# Reading an Interface: A Minibinder Against a CHAP Domain

The target is a CHAP domain-containing protein from Aerococcus, and the sequence shown may be only one domain of it. CHAP domains are often found in enzymes that cut bacterial cell walls. The binder is a 69-residue minibinder built from helices.

Target sequence: MKGDIFALTDYERDLYQKMFKAKGIMGTYNFPVKDYDWQKNIKESYGYYWDQENKEKVASDGTLIKIPAGKTVNSIVLGKVREVDGNRLVIESKDFTVVEYDNLDAISVQVGQTVNIGDAVAKTSGQGLYIRMFDGKKNPIDPKIVMFYEGKINPNNNAVNNATGTAILDTYDSIPGGSFPPPDPNFVAGNNTAVAGQCTWYVINRLTQLGVHVPQPMGNGGEWWIYGQKYGLPVSRTAKAGTAISFPPGVAWSDATYGHVAFVEKVGDNGEIYISEMNVKGPFVISYRTLPADVAAQCYYIDFGL

Starting design: SPIEAVARRLQATSDDDGLQRLLREVETMIKSPDYGIYEKATLAIIAYRIDRKAGEDGADAAMKLFLNS

Modelled complex:
Amino acid sequence: MKGDIFALTDYERDLYQKMFKAKGIMGTYNFPVKDYDWQKNIKESYGYYWDQENKEKVASDGTLIKIPAGKTVNSIVLGKVREVDGNRLVIESKDFTVVEYDNLDAISVQVGQTVNIGDAVAKTSGQGLYIRMFDGKKNPIDPKIVMFYEGKINPNNNAVNNATGTAILDTYDSIPGGSFPPPDPNFVAGNNTAVAGQCTWYVINRLTQLGVHVPQPMGNGGEWWIYGQKYGLPVSRTAKAGTAISFPPGVAWSDATYGHVAFVEKVGDNGEIYISEMNVKGPFVISYRTLPADVAAQCYYIDFGL
Amino acid sequence: SPIEAVARRLQATSDDDGLQRLLREVETMIKSPDYGIYEKATLAIIAYRIDRKAGEDGADAAMKLFLNS
């Protein structure tokens, strides 16, 4: 076992990806430059590498990929732009992955902007695309592990270009084998006392559309588990389809004051969950996402009898 | 980082008793709530490497260790 202590063999990389699949992470991130053989163009690897010029071992918390200038750089996450500083761009995803690109040219997004997976955000400069990634606790992630699959080799399902456990689903039909009729965007429960267009208002409408009674008030999204207990509803830390998922404030990209609430449309075979929600892409906008099992475990689930 | 330190110590460890002690340390670390899923996966790969250096396959053990973390 010599060389870069975090450099993985092809077998180890495959084992790593199988571990993520077993935890319900549905895919890997696309490389931010389309149709580029980035794996043959790694100049600086995450972990340690030997610097021949200075005769020393050098630590790296990112990966430098040699790429010609003028290539489009795409966001690999659905997220919010947190920093733009010269040639550096930081995007925080809704699954708490932070992606940093450096050595960029022509950054075309600004702080506070929401970006979708595949949105163009910059050009390559020719100095090499430097990528750093971090989890929600700001610990470094090896980008090579999560960007290896270009859709030609996917040990999970031969699926192409999915973000790892963080994929935002554009429509209800993208939820595999859903148990419920689709959300009706025109349905409004007659007794709904929540603020229209908010996450709470949507979940009351969704539950009522599906035939259950929602006692009110349920509080802010992050308080639904507290109010559920007060009303004598079953409240669990284990995800279940047909329950409301309450995000305590600051959990899973939820509002730091109010938290968030969504509806669990399905629990996947590997513990990932598929949710429908509102006020993520804006007020009154129904949207969907997949949450990995470890994020789902940080939330509460309220069973209204569905 | 503590994960980096363990990986570095593995490079310097070749005796069976030392490898076993290092494996026990990794098995303790991987259960810490302070580590996210990516760090836990890295620790599982280090456990795999310890097993390989000790002459074991290690792949199924590393998967089980990760899933139970």

Both the structures and the binding verdicts here come from structure prediction; nothing has been measured, and whether any design really binds is unknown.

How does the starting design sit? Helix 3 does most of the work. Its Tyr38 lies against the target's Phe20, Ile141 and Val146, its Ile45 against Glu12, Leu15 and Tyr16, and its Tyr48 against Tyr11, Glu12 and Leu15. Arg49 forms a salt bridge with the target's Glu12. Helix 1 reaches the target's Ile5 and Phe6, while helix 4 brings Met63 and Phe66 to Met19. The surface being covered is largely greasy, with charged residues set into it.

Every edit below is made in the binder, and each mutant is compared with the best design so far.

## 1. Glu4 to Trp, Gly36 to Thr, Ala41 to Gly, Arg49 to Lys

What happens when helix 1 takes on a large aromatic, a loop glycine becomes threonine, and two helix 3 residues change as well?

Prediction: the mutant with Glu4 to Trp, Gly36 to Thr, Ala41 to Gly and Arg49 to Lys ranks higher than the starting design, and all four edits are carried forward. Glu4 rested on the target's Ile5 and Phe6; Trp4 meets Phe6, Tyr48 and Lys57. Lys49 keeps the salt bridge with Glu12 but gives up Arg49's hydrogen bonds to the backbone of Ile5 and Ala7. Gly41 makes only faint contact where Ala41 lay on Tyr16 and Phe20, and residue 36 has no steady contact either way. The pose also shifts. A likely reason is that a broad aromatic suits Phe6 better than a charged side chain does, though four edits arrive together and none can claim the credit.

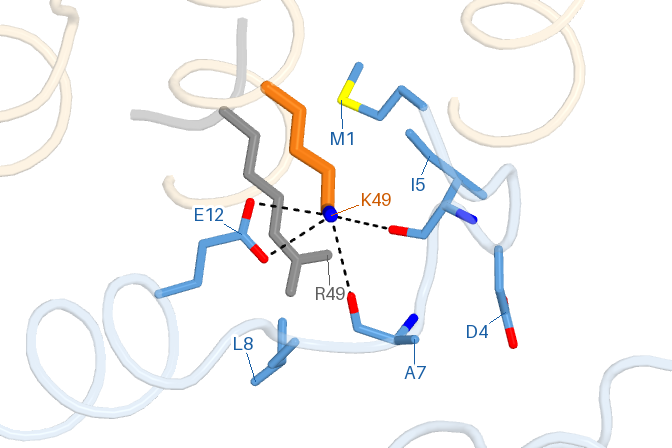
Close-up of Arg49 to Lys, with the old side chain gray, the new one orange, and the target's Met1, Asp4, Ile5, Ala7, Leu8 and Glu12 blue. In every panel, a dashed line is a polar contact in that particular model; a bond that most other predictions lack is treated as absent in the text.

## 2. Lys31 to Ala, Tyr38 to Trp

Tyr38 already sits among greasy target residues. Does a larger aromatic find more to hold, while Lys31 on helix 2 is trimmed to alanine?

Prediction: with Lys31 to Ala and Tyr38 to Trp, the mutant comes out far ahead and becomes the best design so far. Trp38 keeps Phe20, Ile141 and Ile145, loses Asp142, and adds Tyr16, Thr97, Met133 and Asp135. It also hydrogen-bonds to Thr97 and, through its backbone, to Tyr16. Nearby, Thr42 gains hydrogen bonds to Tyr16. Residue 31 has no steady target contact before or after. The larger aromatic surface plausibly explains much of the gain, although the pose shifts and the two edits are not separated.

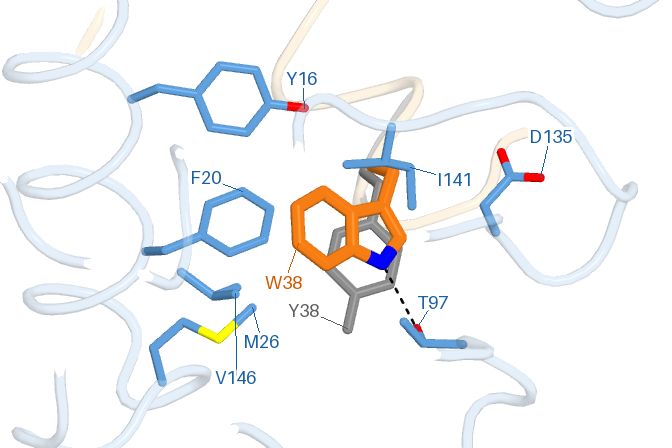
Close-up of Tyr38 to Trp, the old binder laid onto the new pose, with the target's Tyr16, Phe20, Met26, Thr97, Asp135, Ile141 and Val146.

## 3. Ser14 to Val, Arg52 to Thr

Can edits matter at positions that do not steadily touch the target? Ser14 is in a loop, and Arg52 is on helix 3.

Prediction: the mutant with Ser14 to Val and Arg52 to Thr falls far behind, so the best design so far stays as it is. Neither position has a steady target contact, old or new. The pose shifts, and Ala59 even gains contact with the target's Leu15. The contacts do not explain the drop.

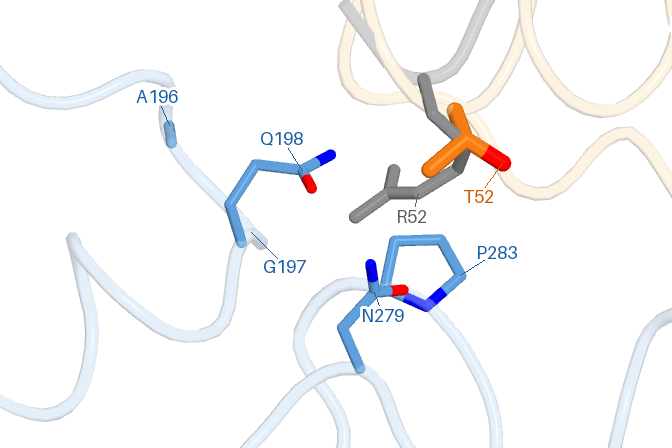
Close-up of Arg52 to Thr, with the target's Ala196, Gly197, Gln198, Asn279 and Pro283.

## 4. Ile3 to Val, Arg52 to Thr

Arg52 to Thr returns, now paired with a small trim on helix 1. Does the company an edit keeps make a difference?

Prediction: Ile3 to Val with Arg52 to Thr ranks higher, and both edits are carried forward. Again, neither position touches the target steadily before or after. Ala59 gains contact with Leu15, while Ser1 loses a hydrogen bond to Asp4. These small changes do not clearly account for the result. The comparison does show that Arg52 to Thr is not ruinous in itself.

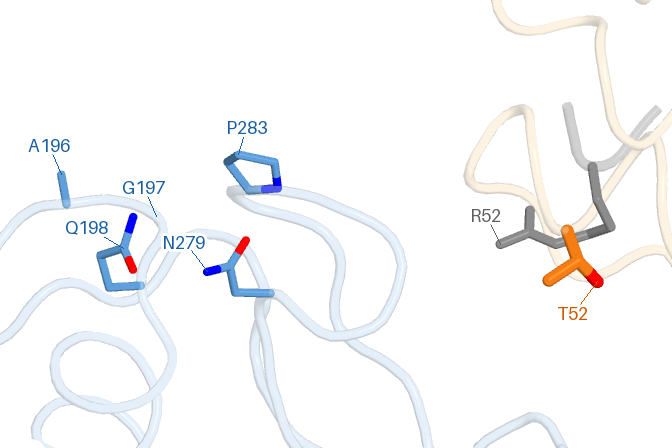
Close-up of Arg52 to Thr in this mutant, with the target's Ala196, Gly197, Gln198, Asn279 and Pro283.

## 5. Glu39 to Arg, Lys49 to Ile

Glu39 lies between opposites: it forms a salt bridge with the target's Lys137 yet sits close to Asp135, which shares its charge. What if it becomes positive, while Lys49 becomes greasy?

Prediction: Glu39 to Arg plus Lys49 to Ile puts the mutant far behind. Before the edits, Glu39 also hydrogen-bonds to Asn139, and Lys49 pairs with Glu12 and rests on Phe6. The mutant's pose is too uncertain to read new contacts from. A fair inference is that charge pairing suffers, since Arg39 would face Lys137 with the same charge and Ile49 cannot pair with Glu12.

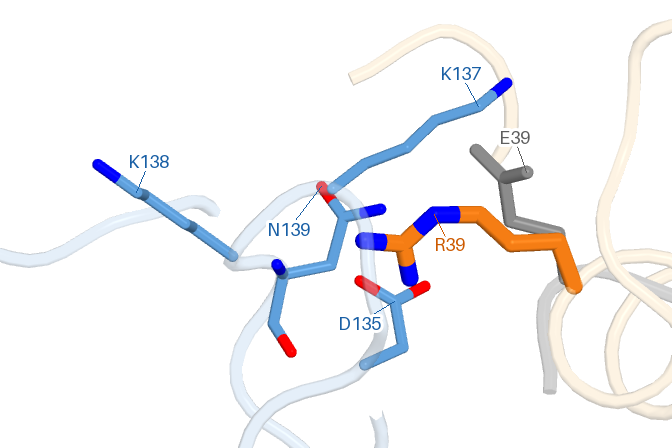
Close-up of Glu39 to Arg, the mutant laid onto the earlier design's pose, with the target's Asp135, Lys137, Lys138 and Asn139.

## 6. Glu39 to Tyr, Ile45 to Leu

Now residue 39 becomes an aromatic, and Ile45 is swapped for a side chain of the same size and similar greasiness. Is that gentler?

Prediction: no, the mutant with Glu39 to Tyr and Ile45 to Leu again ranks far lower. Ile45 had been nestled among Phe6, Leu8, Glu12, Leu15, Tyr16 and Met19, but no trustworthy placement emerges for either new side chain. The loss of Glu39's charge, and with it the salt bridge to Lys137, may contribute. How much Leu45 adds cannot be told.

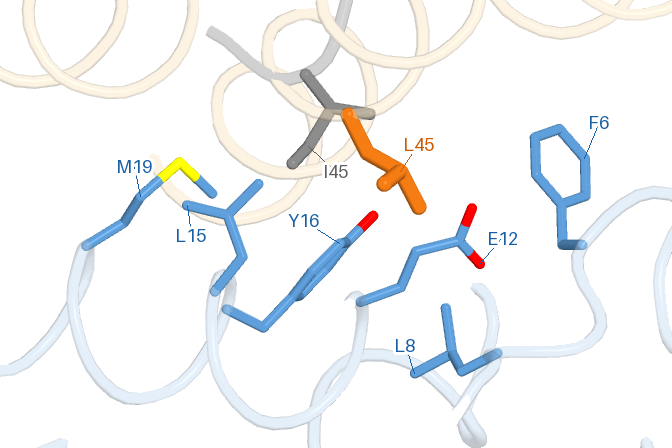
Close-up of Ile45 to Leu, with the target's Phe6, Leu8, Glu12, Leu15, Tyr16 and Met19.

## 7. Tyr48 to Leu, Leu67 to Phe

Does Tyr48 need its ring, or will any greasy side chain do? At the same time, Leu67 on helix 4 gains a ring.

Prediction: the mutant carrying Tyr48 to Leu and Leu67 to Phe comes out behind. Tyr48 lies against Tyr11, Glu12 and Leu15; Leu48 has only marginal contact with the same three. Phe67 keeps Leu67's contacts with Ala22 and Lys23 and adds a backbone hydrogen bond to Lys23. As the pose shifts, Ile37 leaves Phe20 and Lys49 no longer rests on Glu12. Leucine's smaller surface is a plausible part of the loss.

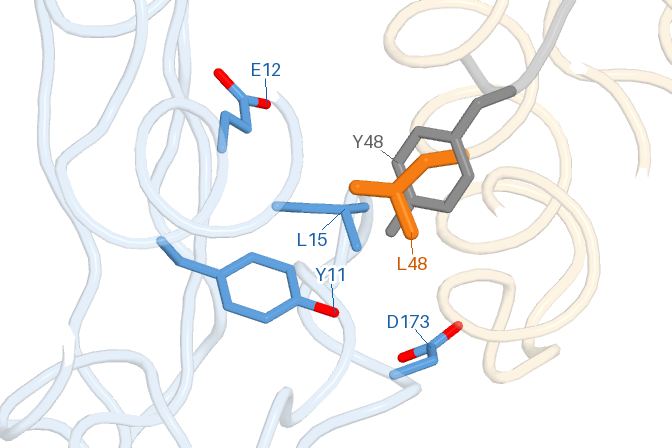
Close-up of Tyr48 to Leu, with the target's Tyr11, Glu12, Leu15 and Asp173.

## 8. Thr36 to Glu, Tyr48 to His

In the best design so far, Thr36 hydrogen-bonds to the target's Asp135 and touches Lys137. Could a charged residue do better there, with a smaller ring at position 48?

Prediction: Thr36 to Glu together with Tyr48 to His ranks far lower. Glu36 finds Gly136, including a hydrogen bond to its backbone, but loses Lys137 and sits close to Asp135. His48 keeps all three of Tyr48's partners and adds a hydrogen bond to Glu12. Elsewhere, Lys49 gains a hydrogen bond to the backbone of Ala7, Ala59 trades Leu15 for Tyr11, and Ser69 loses its hydrogen bond to Lys23. Repulsion between Glu36 and Asp135 is a reasonable suspect.

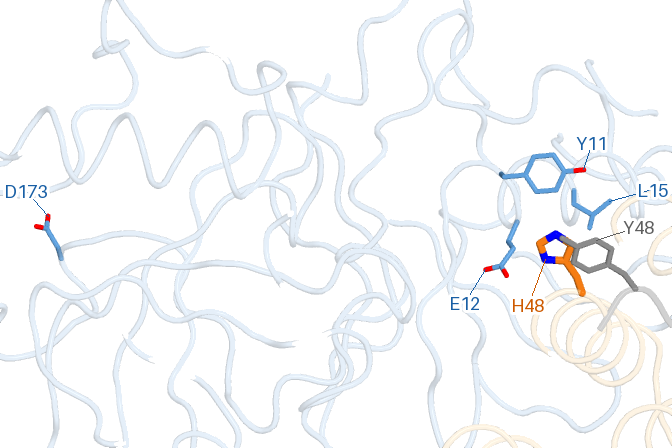
Close-up of Tyr48 to His, with the target's Tyr11, Glu12, Leu15 and Asp173.

## 9. Ile45 to Met, Leu67 to Phe

Methionine is greasy too. Can it stand in for Ile45 while Phe67 is tried again?

Prediction: the mutant with Ile45 to Met and Leu67 to Phe comes out far behind. Met45 still touches Leu8, Glu12, Leu15, Tyr16 and Met19 but drops Phe6. Phe67 again keeps Ala22 and Lys23 and adds the backbone hydrogen bond. Thr42 loses its hydrogen bonds to Tyr16, and Ser69 loses the one to Lys23, while Lys49 gains one to the backbone of Ala7. The lost polar contacts may matter more than greasiness, which barely changes.

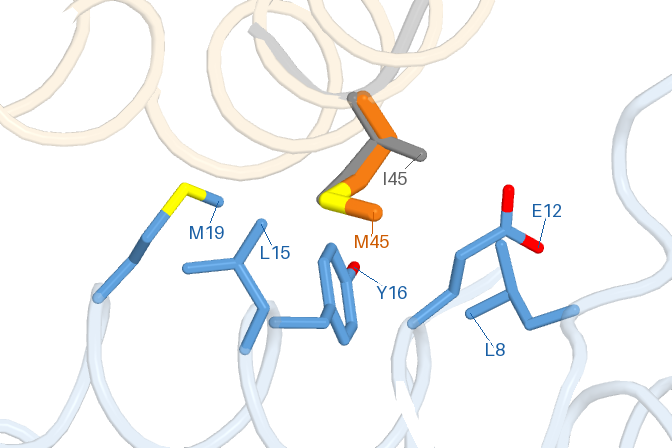
Close-up of Ile45 to Met, the old binder laid onto the new pose, with the target's Leu8, Glu12, Leu15, Tyr16 and Met19.

## 10. Ile37 to Gln, Glu39 to Asp, Ile45 to Val, Ala59 to Leu

Here charge is kept at 39 on a shorter side chain, Ile45 is trimmed, Ala59 grows, and Ile37 turns polar. Does the interface tolerate all four?

Prediction: Ile37 to Gln, Glu39 to Asp, Ile45 to Val and Ala59 to Leu leave the mutant far behind. Previously Ile37 covers Phe20 and Ile25, and Ala59 touches Leu15. No reliable new contacts can be described, because the predicted pose is not trustworthy. Polar Gln37 facing two greasy residues is one plausible cost, but the four edits cannot be untangled.

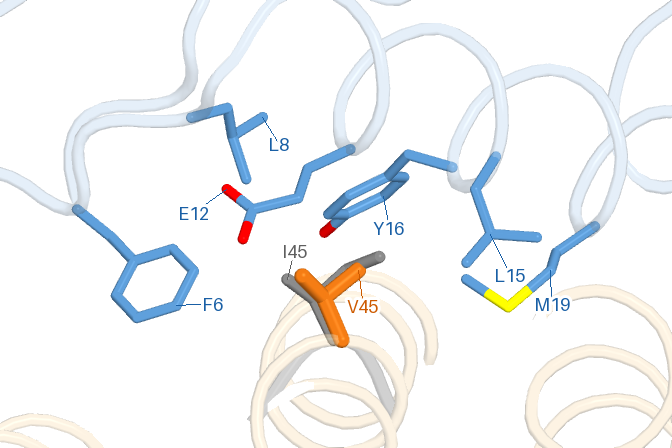
Close-up of Ile45 to Val, the mutant laid onto the earlier design's pose, with the target's Phe6, Leu8, Glu12, Leu15, Tyr16 and Met19.

## 11. Trp4 to Glu, Thr36 to Ser

What if position 4 goes back to its original glutamate, and Thr36 loses a methyl group?

Prediction: Trp4 to Glu with Thr36 to Ser sends the mutant far down the ranking. Trp4 had covered Asp4, Ile5, Phe6 and Asn139 and hydrogen-bonded to the backbone of Asp4 and Ile5. Glu4 only grazes Phe6 and Tyr48, and Ser36 hardly meets Asp135. The pose shifts: Trp38 loses Tyr16 and picks up Gly27, and Asp34 loses its backbone hydrogen bond to Lys137. Val3 gains Phe6, and Lys49 gains the backbone of Ala7. Losing the large aromatic surface at position 4 probably hurts, though Ser36 may share the blame.

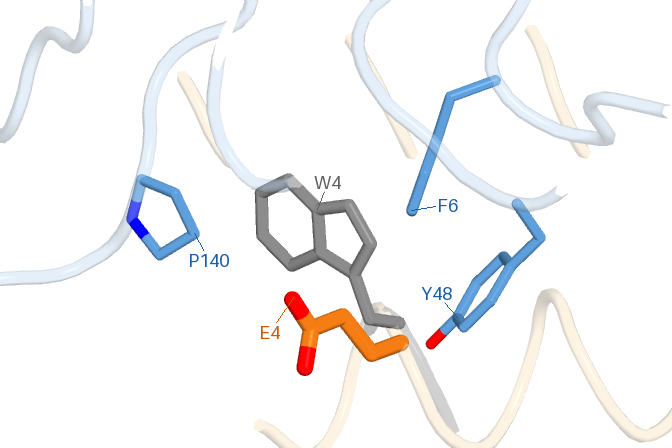
Close-up of Trp4 to Glu, the old binder laid onto the new pose, with the target's Phe6, Tyr48 and Pro140.

## 12. Ala7 to His, Ile37 to Val, Glu39 to Gln, Phe66 to Met

Glutamine resembles glutamate without the charge. Is that enough at position 39, with three other contact residues changing too?

Prediction: the mutant with Ala7 to His, Ile37 to Val, Glu39 to Gln and Phe66 to Met ranks far lower. His7 still touches Phe6, and Val37 still covers Phe20 and Ile25. Met66 keeps Met19, Phe20 and Lys23, along with its backbone hydrogen bond to Lys23, but loses Ile25. Gln39 has only slight contact with Asp135, Lys137 and Asn139. Thr42 loses its hydrogen bonds to Tyr16, and Ser1 gains one to Asp4. Neutral Gln39 cannot form the salt bridge with Lys137, which is a likely part of the cost.

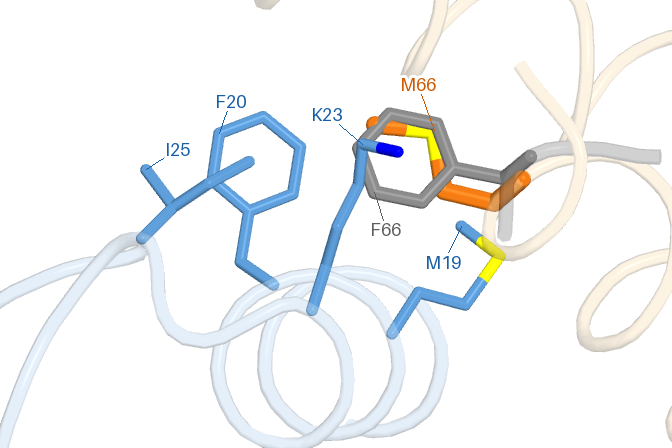
Close-up of Phe66 to Met, with the target's Met19, Phe20, Lys23 and Ile25.

## 13. Thr42 to Ser, Ile45 to Tyr

Can the pocket around Ile45 take a full aromatic ring, with Thr42 slightly trimmed beside it?

Prediction: Thr42 to Ser and Ile45 to Tyr leave the mutant far behind. Thr42 had touched Phe6 and hydrogen-bonded to Tyr16, while Ile45 was surrounded by six target residues. The prediction does not settle on a pose, so the new contacts are unknown. Tyrosine may simply be too large for so enclosed a spot.

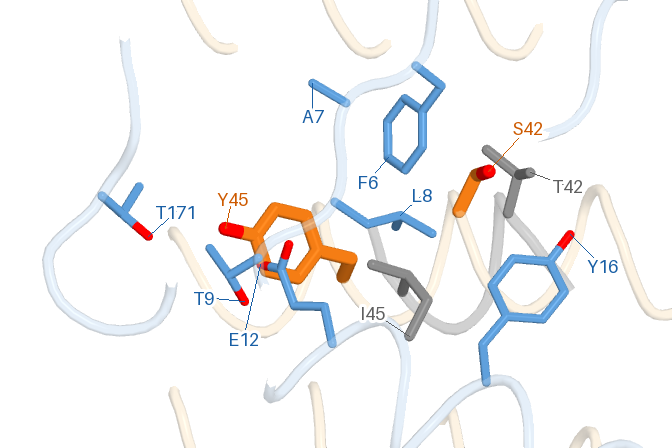
Close-up of Ile45 to Tyr and Thr42 to Ser, the mutant laid onto the earlier design's pose, with the target's Phe6, Ala7, Leu8, Thr9, Glu12, Tyr16 and Thr171.

## 14. Ala44 to Ser, Tyr48 to Glu

What does a negative charge do at position 48, with a small polar residue replacing Ala44 against the target's Met19?

Prediction: the mutant with Ala44 to Ser and Tyr48 to Glu comes out far behind. Tyr48 had rested on Tyr11, Glu12 and Leu15; where Glu48 would settle is unclear, as the pose is uncertain. Glu48 would probably be repelled by Glu12, though Ser44 could also contribute.

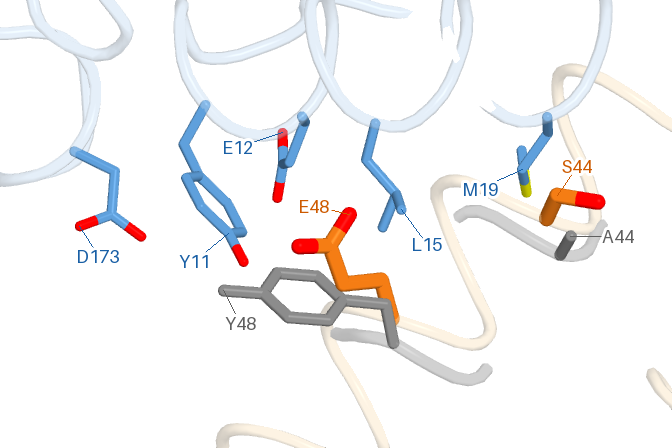
Close-up of Tyr48 to Glu and Ala44 to Ser, the mutant laid onto the earlier design's pose, with the target's Tyr11, Glu12, Leu15, Met19 and Asp173.

## The best design

The overall best is the mutant from trial 4, which carries the edits of trials 1, 2 and 4. It ranks far higher than the starting design, and its predicted interface is confident.

Best design: SPVWAVARRLQATSDDDGLQRLLREVETMIASPDYTIWEKGTLAIIAYKIDTKAGEDGADAAMKLFLNS

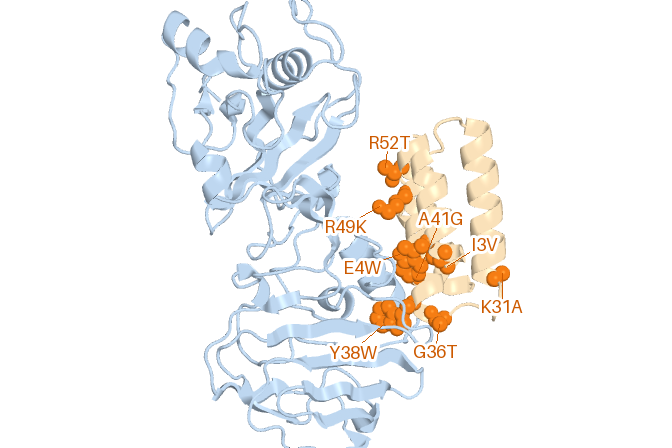
The whole final complex, target pale blue and binder pale orange, with the side chains that differ from the start as orange spheres.

## What this target wants from a binder

The predictions favor a greasy, aromatic face on helix 3, framed by well-placed charges. Position 38 favors Trp, which reaches from the target's Tyr16 and Phe20 to Ile141 and Ile145. Position 45 favors Ile: Leu, Met, Val and Tyr all appear in mutants that rank far lower, though never alone. Position 48 favors Tyr over Leu, His or Glu, and His loses ground even with its contacts kept, so contact alone is not a full guide.

Charge needs care. Position 39 favors Glu, opposite Lys137; Arg, Tyr, Asp and Gln all come out far behind, always in company. Position 49 favors a positive side chain that can pair with Glu12. New negative charge near Asp135 or Glu12 looks unwise, as at positions 36 and 48.

At the edges, position 4 favors Trp over Glu, and position 36 favors Thr, with the caveat that these were changed together. Ile37, Thr42 and Phe66 are best left alone until tested singly, and Phe67 has yet to help. Finally, Ser14 to Val is a warning that a residue far from the contacts may still matter, for reasons the contacts do not show.